# Substitutions in a nanobody against an ArnR1-like winged helix-turn-helix protein

The target was an ArnR1-like winged helix-turn-helix domain-containing protein from Candidatus Lokiarchaeota.

Target sequence: MTLKNSANINPPLSDSEIEELTSFKYLLGDFGIQIASAIYKGAQNDDAIMMLSGVPMVCVTGRLPVLINLKLVEIIDSKYMITQKGCNFLKCINEC

Starting nanobody, numbered sequentially along the chain: QVQLQESGGGLVAAGGSLRLSCAASGNISSFLVMGWYRQAPGKERELVASIFVNGVTEYADSVKGRFTISRDNAKNTVYLAMASLKPEDTAVYYCAAIGQGPGFYRYTRPEAYDYWGQGTQVTVSS

Structure prediction before any mutation:
Amino acid sequence: MTLKNSANINPPLSDSEIEELTSFKYLLGDFGIQIASAIYKGAQNDDAIMMLSGVPMVCVTGRLPVLINLKLVEIIDSKYMITQKGCNFLKCINEC
Amino acid sequence: QVQLQESGGGLVAAGGSLRLSCAASGNISSFLVMGWYRQAPGKERELVASIFVNGVTEYADSVKGRFTISRDNAKNTVYLAMASLKPEDTAVYYCAAIGQGPGFYRYTRPEAYDYWGQGTQVTVSS
């Protein structure tokens, strides 16, 4: 089975970027992915993340530092924001 | 205090199209989620389409490819374009919104929604 490449992501991702982003899937687990997706949809605080993700609050607060450390999420003016890497990650895992 | 008002419902033949509108009295660009629910007689309300604050959309499986949610922030209006309508789409359609305040329920639950319209009837004849 051939993995989809980055051709569906604009701009295209290299093979090494796809491998890195795919590895984050296993590190973050379902909860981390759901939190990133909620932030992508526009959730900017813990309550909004819980409402859009359905992830329990203790897991939201536990996973956010990991997402920030992987540079998928950043804090701007006390609000969580998805990064371009975070957008690329979410699009990559939807196709993988 | 936000008020939502639906319009555009009516009677349409199977295979036909309708466009619902939901006018808001407040600034819709700040809502966390706006969505369309429908309720057929004897059934629970069903979330059929959602648009999130950043513009991402989601659809129930039963309407994917046939319904499109969109918004016009300048007019404070959300739309539901319905195509290829089926008799099973017959229902009262409600517009609903979640503000930016604290919340306790996931957006797929009706209890999460702060504001509701009064509904507009859509009837699809065979």

All structures and binding effects here are model predictions, so experiments might show something different.

## Tyrosine 105 to histidine

Changing tyrosine 105 to histidine in CDR3 made the nanobody more likely to bind, by the model, and this design became the baseline. Tyr105 had only grazed the target's Met51, and histidine made similarly faint contact with Met50 and Met51. Elsewhere, the binder's Leu32, Asn54 and Arg106 each lost some packing, so the contacts did not explain the gain.

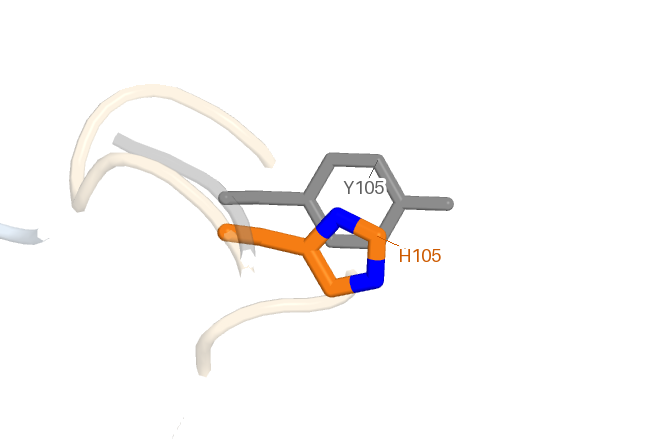
Tyrosine 105 to histidine, with the old side chain gray and the new one orange; target residues, blue in close-ups, are too distant to appear here. In every panel, a dashed line is a polar contact in that particular model; the discussion ignores those that don't recur across predictions.

## Arginine 106 to phenylalanine

With arginine 106 changed to phenylalanine in CDR3, the predicted likelihood of binding stayed about the same. Arg106 had rested against the target's Gly54, while the ring lay across Leu52, Ser53 and Gly54. Covering more surface brought no clear benefit, and the baseline kept arginine.

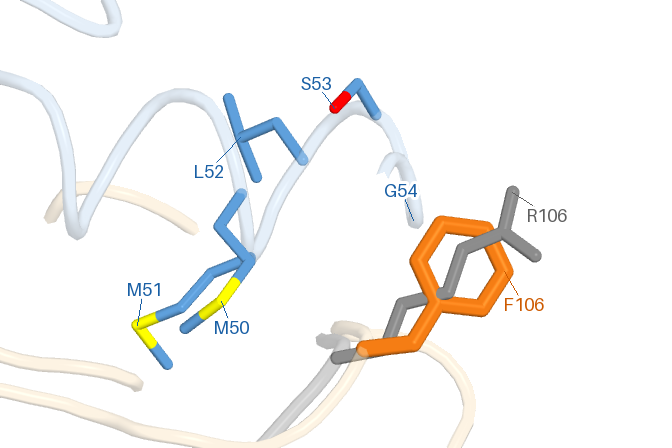
Arginine 106 to phenylalanine, beside the target stretch from Met50 to Gly54.

## Asparagine 54 to serine

The model judged the design with asparagine 54 changed to serine, in CDR2, more likely to bind, and serine was carried forward. Asn54 had packed against the target's Tyr40 and Lys41 and hydrogen-bonded to the Tyr40 backbone, while its own backbone bonded to that of Lys41.

Serine kept the backbone pairing and packing with Lys41, and its other hydrogen bond went to the Lys41 backbone instead of Tyr40. Where two main chains run this close, a short hydroxyl side chain may fit more easily than an amide.

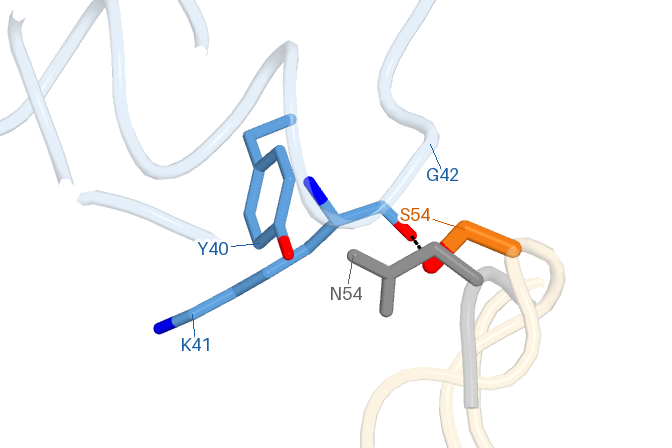
Asparagine 54 to serine, with the target's Tyr40, Lys41 and Gly42.

## Histidine 105 to tryptophan

Taking histidine 105 to tryptophan left the nanobody far less likely to bind in the prediction, so histidine stayed. A glancing contact with the target's Met51 gave way to an equally light one with Leu52, which hardly accounted for the drop. Since histidine outperformed both tyrosine and tryptophan, this part of CDR3 may accommodate a smaller ring better.

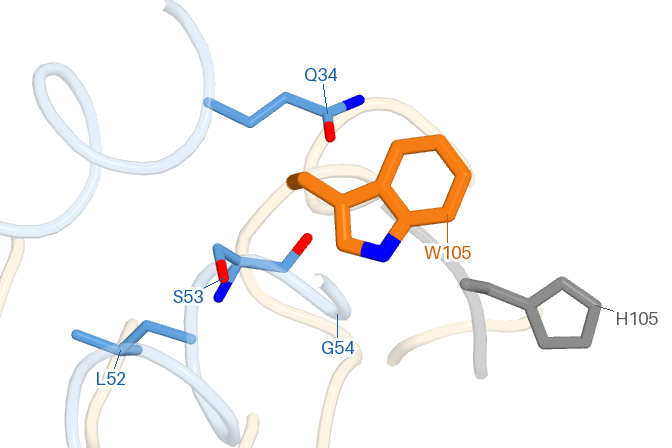
Histidine 105 to tryptophan, with the old binder overlaid on the new pose near the target's Gln34, Leu52, Ser53 and Gly54.

## Valine 53 to glutamate, serine 54 to tyrosine and glycine 103 to valine

This design combined valine 53 to glutamate and serine 54 to tyrosine in CDR2 with glycine 103 to valine in CDR3. By the model it was far less likely to bind, and it was dropped.

In the baseline, Val53 sat against the target's Gly42, Ser54 bonded to the Lys41 backbone, and Gly103 skimmed Met50 and Met51. The variant could not be placed reliably on the target. All three substitutions added bulk, so crowding was plausible, but none could be blamed individually.

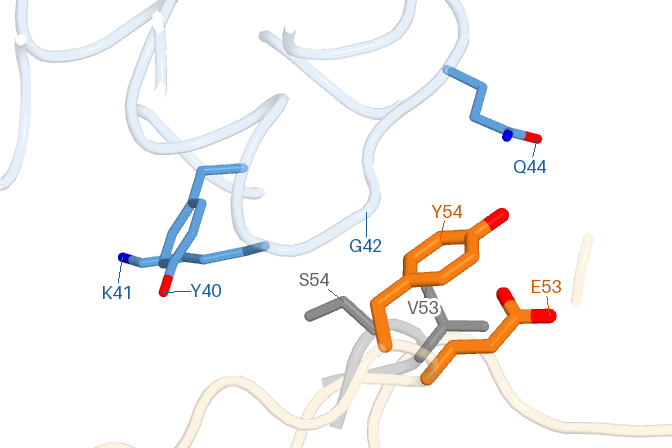
Serine 54 to tyrosine and valine 53 to glutamate, overlaid on the baseline pose near the target's Tyr40, Lys41, Gly42 and Gln44.

## Arginine 106 to leucine

Arginine 106 to leucine made binding neither more nor less likely to any clear degree, according to the model, and the baseline stood. Arginine lay against the target's Ser53 and Gly54 in this baseline, and leucine retained the Ser53 contact. As with phenylalanine, the positive charge appeared dispensable when the replacement still packed against the target.

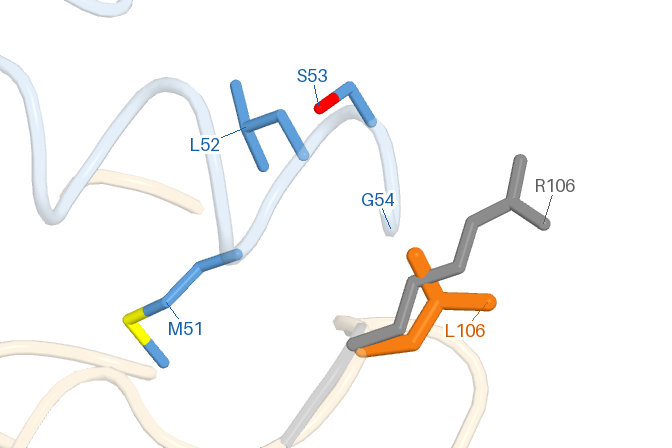
Arginine 106 to leucine, with the target's Met51, Leu52, Ser53 and Gly54.

## Tyrosine 107 to leucine

Predicted binding became far less likely on changing tyrosine 107 to leucine in CDR3, and the substitution was discarded. Tyr107 had formed a main-chain hydrogen bond with the target's Met51 and leaned on Leu52. Leucine held no consistent contact, the nanobody shifted, and its Arg106 came away from the target's Gly54.

Leucine has the same backbone groups as tyrosine, so the lost bond suggested that the aromatic side chain had helped hold the loop in position.

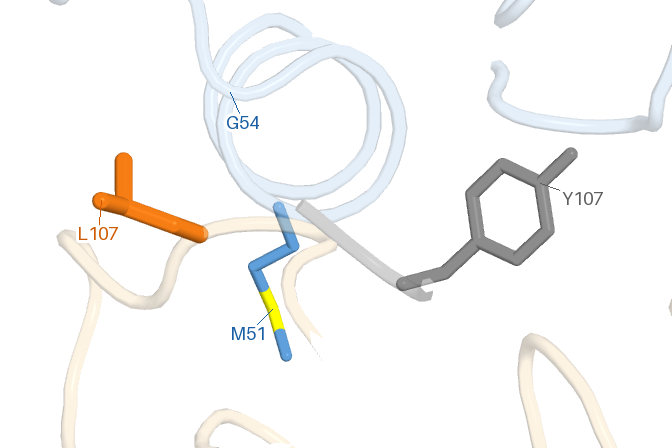
Tyrosine 107 to leucine, with the old binder overlaid on the new pose beside the target's Met51 and Gly54.

## Serine 54 to tryptophan

Changing serine 54 to tryptophan produced a design that the model found far less likely to bind, and serine was retained. Ser54 had nestled against the target's Lys41 and bonded to its backbone, whereas the variant gave no trustworthy pose. An indole was probably too large for so close an approach, consistent with the earlier design that included tyrosine here.

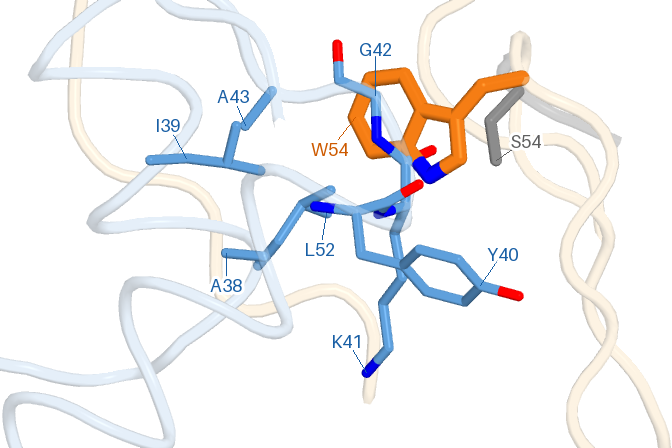
Serine 54 to tryptophan, overlaid on the baseline pose with the target's Ala38 through Ala43 and Leu52.

## Valine 33 to phenylalanine, proline 102 to arginine and histidine 105 to tyrosine

Valine 33 to phenylalanine in CDR1 came with proline 102 to arginine and histidine 105 to tyrosine in CDR3. Together they made binding less likely, by the model, and none was kept.

Phe33 lost valine's faint contact with the target's Leu52. Arg102 only brushed the target's Asp47 and Met51, forming no salt bridge despite the nearby acid, and Tyr105 remained at the fringe of Met51. Undoing the earlier histidine gain may have contributed, although this design did not separate the effects.

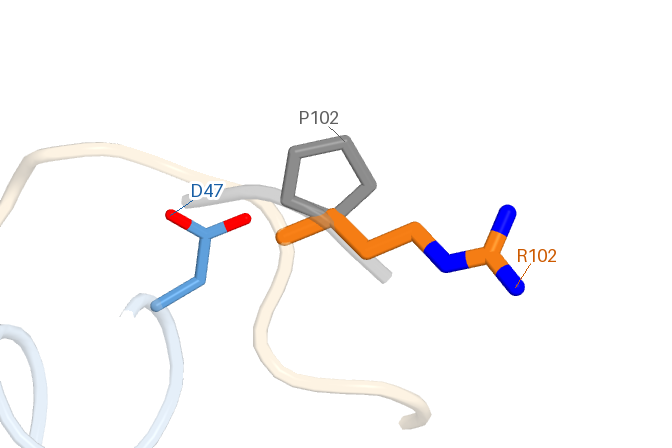
Proline 102 to arginine, beside the target's Asp47.

## Valine 33 to tyrosine, valine 56 to leucine and arginine 106 to glutamate

Combining valine 33 to tyrosine, valine 56 to leucine and arginine 106 to glutamate, one in each CDR, made the nanobody far less likely to bind in the model. The baseline was unchanged.

Val33 had lightly touched the target's Leu52, Val56 had packed against Tyr40 and Lys41, and Arg106 against Ser53 and Gly54. No dependable complex emerged for the variant, so the effects of added bulk and reversed charge could not be told apart.

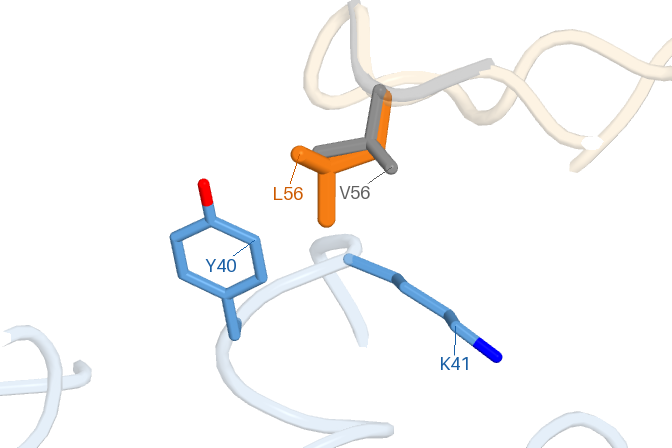
Valine 56 to leucine, overlaid on the baseline pose next to the target's Tyr40 and Lys41.

## Arginine 106 to asparagine

The substitution of arginine 106 to asparagine lowered the predicted likelihood of binding and was not adopted. Packing against the target's Ser53 and Gly54 dwindled to marginal contact with Met51 and Gly54. Arginine, phenylalanine and leucine all offer substantial nonpolar surface, and the short, polar asparagine probably offered too little.

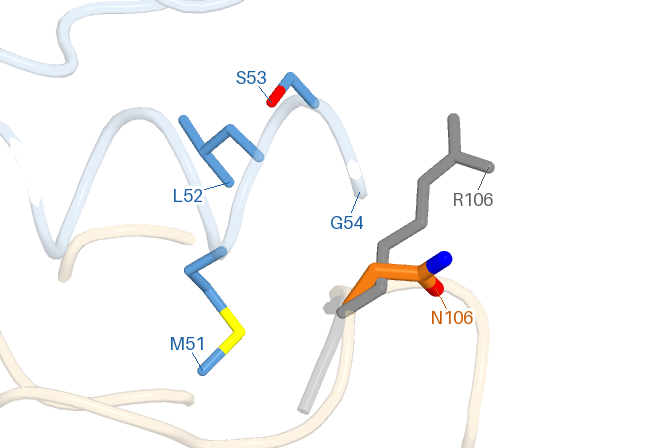
Arginine 106 to asparagine, with the target's Met51 through Gly54.

## Glycine 101 to isoleucine

With glycine 101 changed to isoleucine in CDR3, the design was less likely to bind, by the model, and was set aside. Neither residue engaged the target consistently, although the neighboring Pro102 gained packing against the target's Asp47, Ala48 and Met51. Those gains did not explain the decline; a branched, hydrophobic residue may have strained the loop without finding a partner of its own.

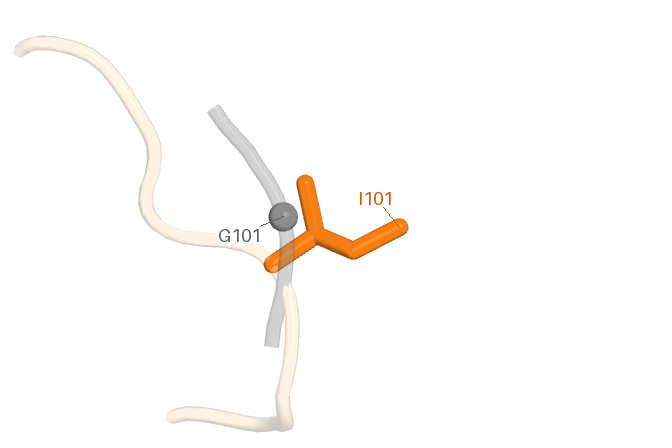
Glycine 101 to isoleucine, with no target residue near enough to be drawn.

## Phenylalanine 52 to isoleucine

The model rated binding far less likely after phenylalanine 52 was changed to isoleucine in CDR2, so phenylalanine remained. Its ring had packed against both Lys41 and Leu52 of the target, and without it the nanobody's placement was uncertain. Isoleucine is also hydrophobic, but probably lacked the reach and flat face to span those residues.

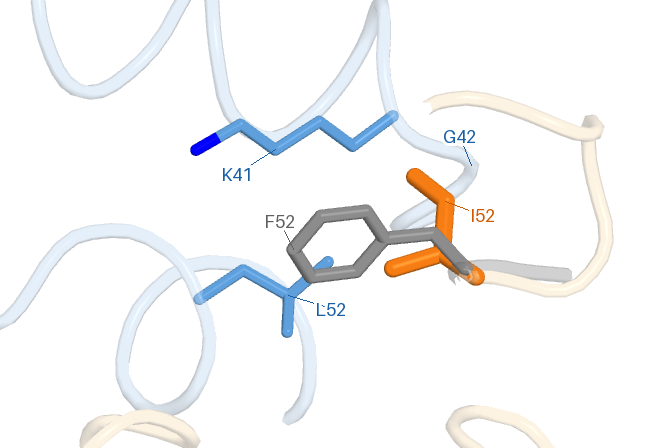
Phenylalanine 52 to isoleucine, overlaid on the baseline pose with the target's Lys41, Gly42 and Leu52.

## Valine 53 to alanine

Trimming valine 53 to alanine left the nanobody about as likely to bind as the baseline, by the model, and valine was kept. Packing against the target's Gly42 faded to light contact with Lys41 and Gly42. Valine's extra methyl groups therefore seemed to contribute little.

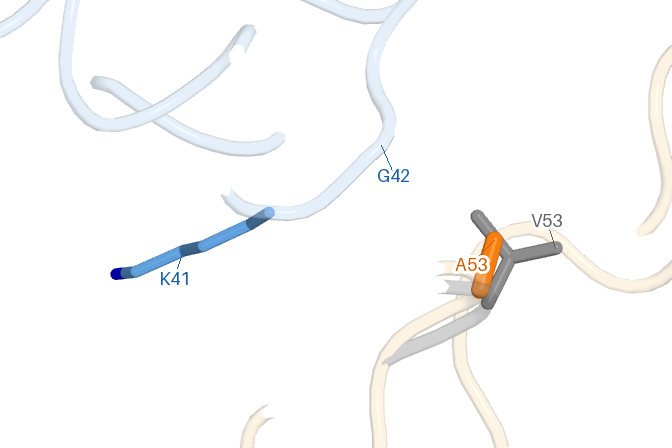
Valine 53 to alanine, beside the target's Lys41 and Gly42.

## Glycine 103 to arginine

Glycine 103 to arginine made predicted binding far less likely and was not carried forward. Glycine had only skimmed the target's Met50 and Met51, while arginine packed against Met51, so lost contact was not an evident cause. The loop may depend on glycine's small size or backbone freedom, which would also fit the combined design containing valine here.

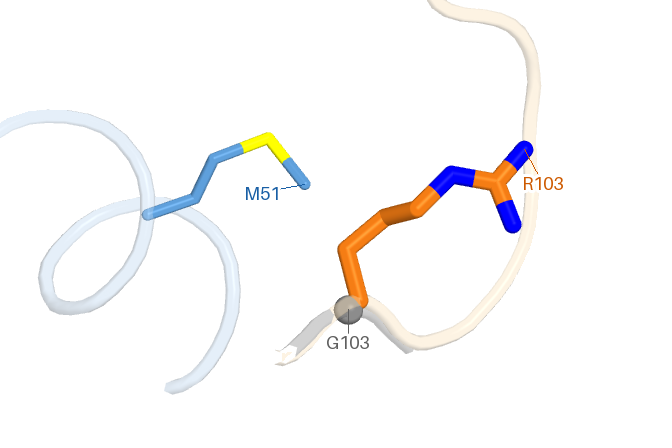
Glycine 103 to arginine, with the target's Met51.

## Glycine 101 to glutamate, proline 102 to serine and arginine 109 to aspartate

Three CDR3 substitutions came together: glycine 101 to glutamate, proline 102 to serine and arginine 109 to aspartate. The design was more likely to bind, by the model, and became the baseline.

Where glycine had made no stable contact, Glu101 hydrogen-bonded to the target's Asn45 and packed against Ala48. Ser102 grazed the target's Asp47, as proline had, and also Met51, while neither residue at position 109 held a contact. Glutamate's flexible stem and polar tip plausibly suited this spot better than isoleucine had, but it was not tested alone, so the gain belonged to the set.

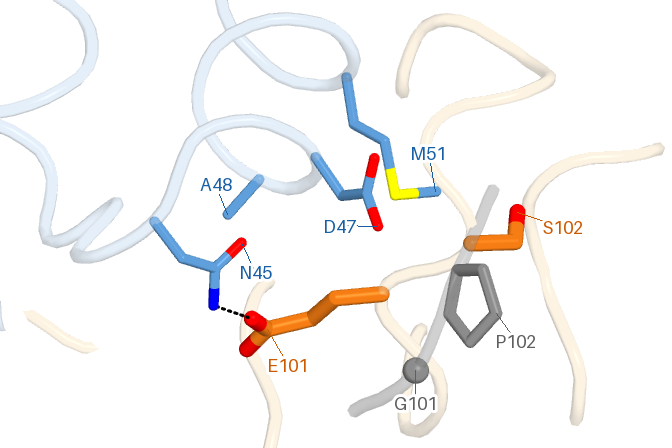
Glycine 101 to glutamate and proline 102 to serine, with the target's Asn45, Asp47, Ala48 and Met51.

## The best design and what the predictions favored

The best design carried Ser54, Glu101, Ser102, His105 and Asp109. By the model, it was far more likely to bind than the starting nanobody, and its interface was predicted with confidence.

Final sequence: QVQLQESGGGLVAAGGSLRLSCAASGNISSFLVMGWYRQAPGKERELVASIFVSGVTEYADSVKGRFTISRDNAKNTVYLAMASLKPEDTAVYYCAAIGQESGFHRYTDPEAYDYWGQGTQVTVSS

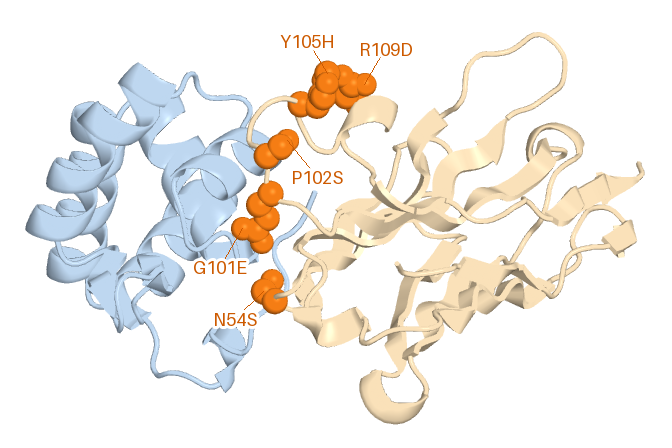
The final complex, with the target pale blue, the binder pale orange and the side chains that differ from the start as orange spheres.

Around the target's Tyr40, Lys41 and Gly42, the predictions favored a closely fitting CDR2, with an aromatic ring at binder position 52 and a small hydrogen-bonding residue at 54. In the final complex, Ser54 bonded to the backbones of both Tyr40 and Lys41. The binder's Val56 packed against the same pair and its Glu58 formed a salt bridge with Lys41, though neither was tested alone.

Along the target's Ala48 to Gly54, they favored the binder's aromatic Tyr107, with its backbone bond to Met51, and enough nonpolar surface at position 106 to pack, whether charged or not. The binder's Leu32 and Ile98, never varied, added hydrophobic contact with Met51. Elsewhere in CDR3, the preferred residues were glycine at 103, histidine at 105 and, as a group, Glu101, Ser102 and Asp109.

The changes to avoid, by these predictions, were aliphatic replacements for the rings at 52 and 107, added bulk at 54, 103 or 105, isoleucine at 101 and a short polar residue at 106. Extra packing alone was not a reliable sign of a better design.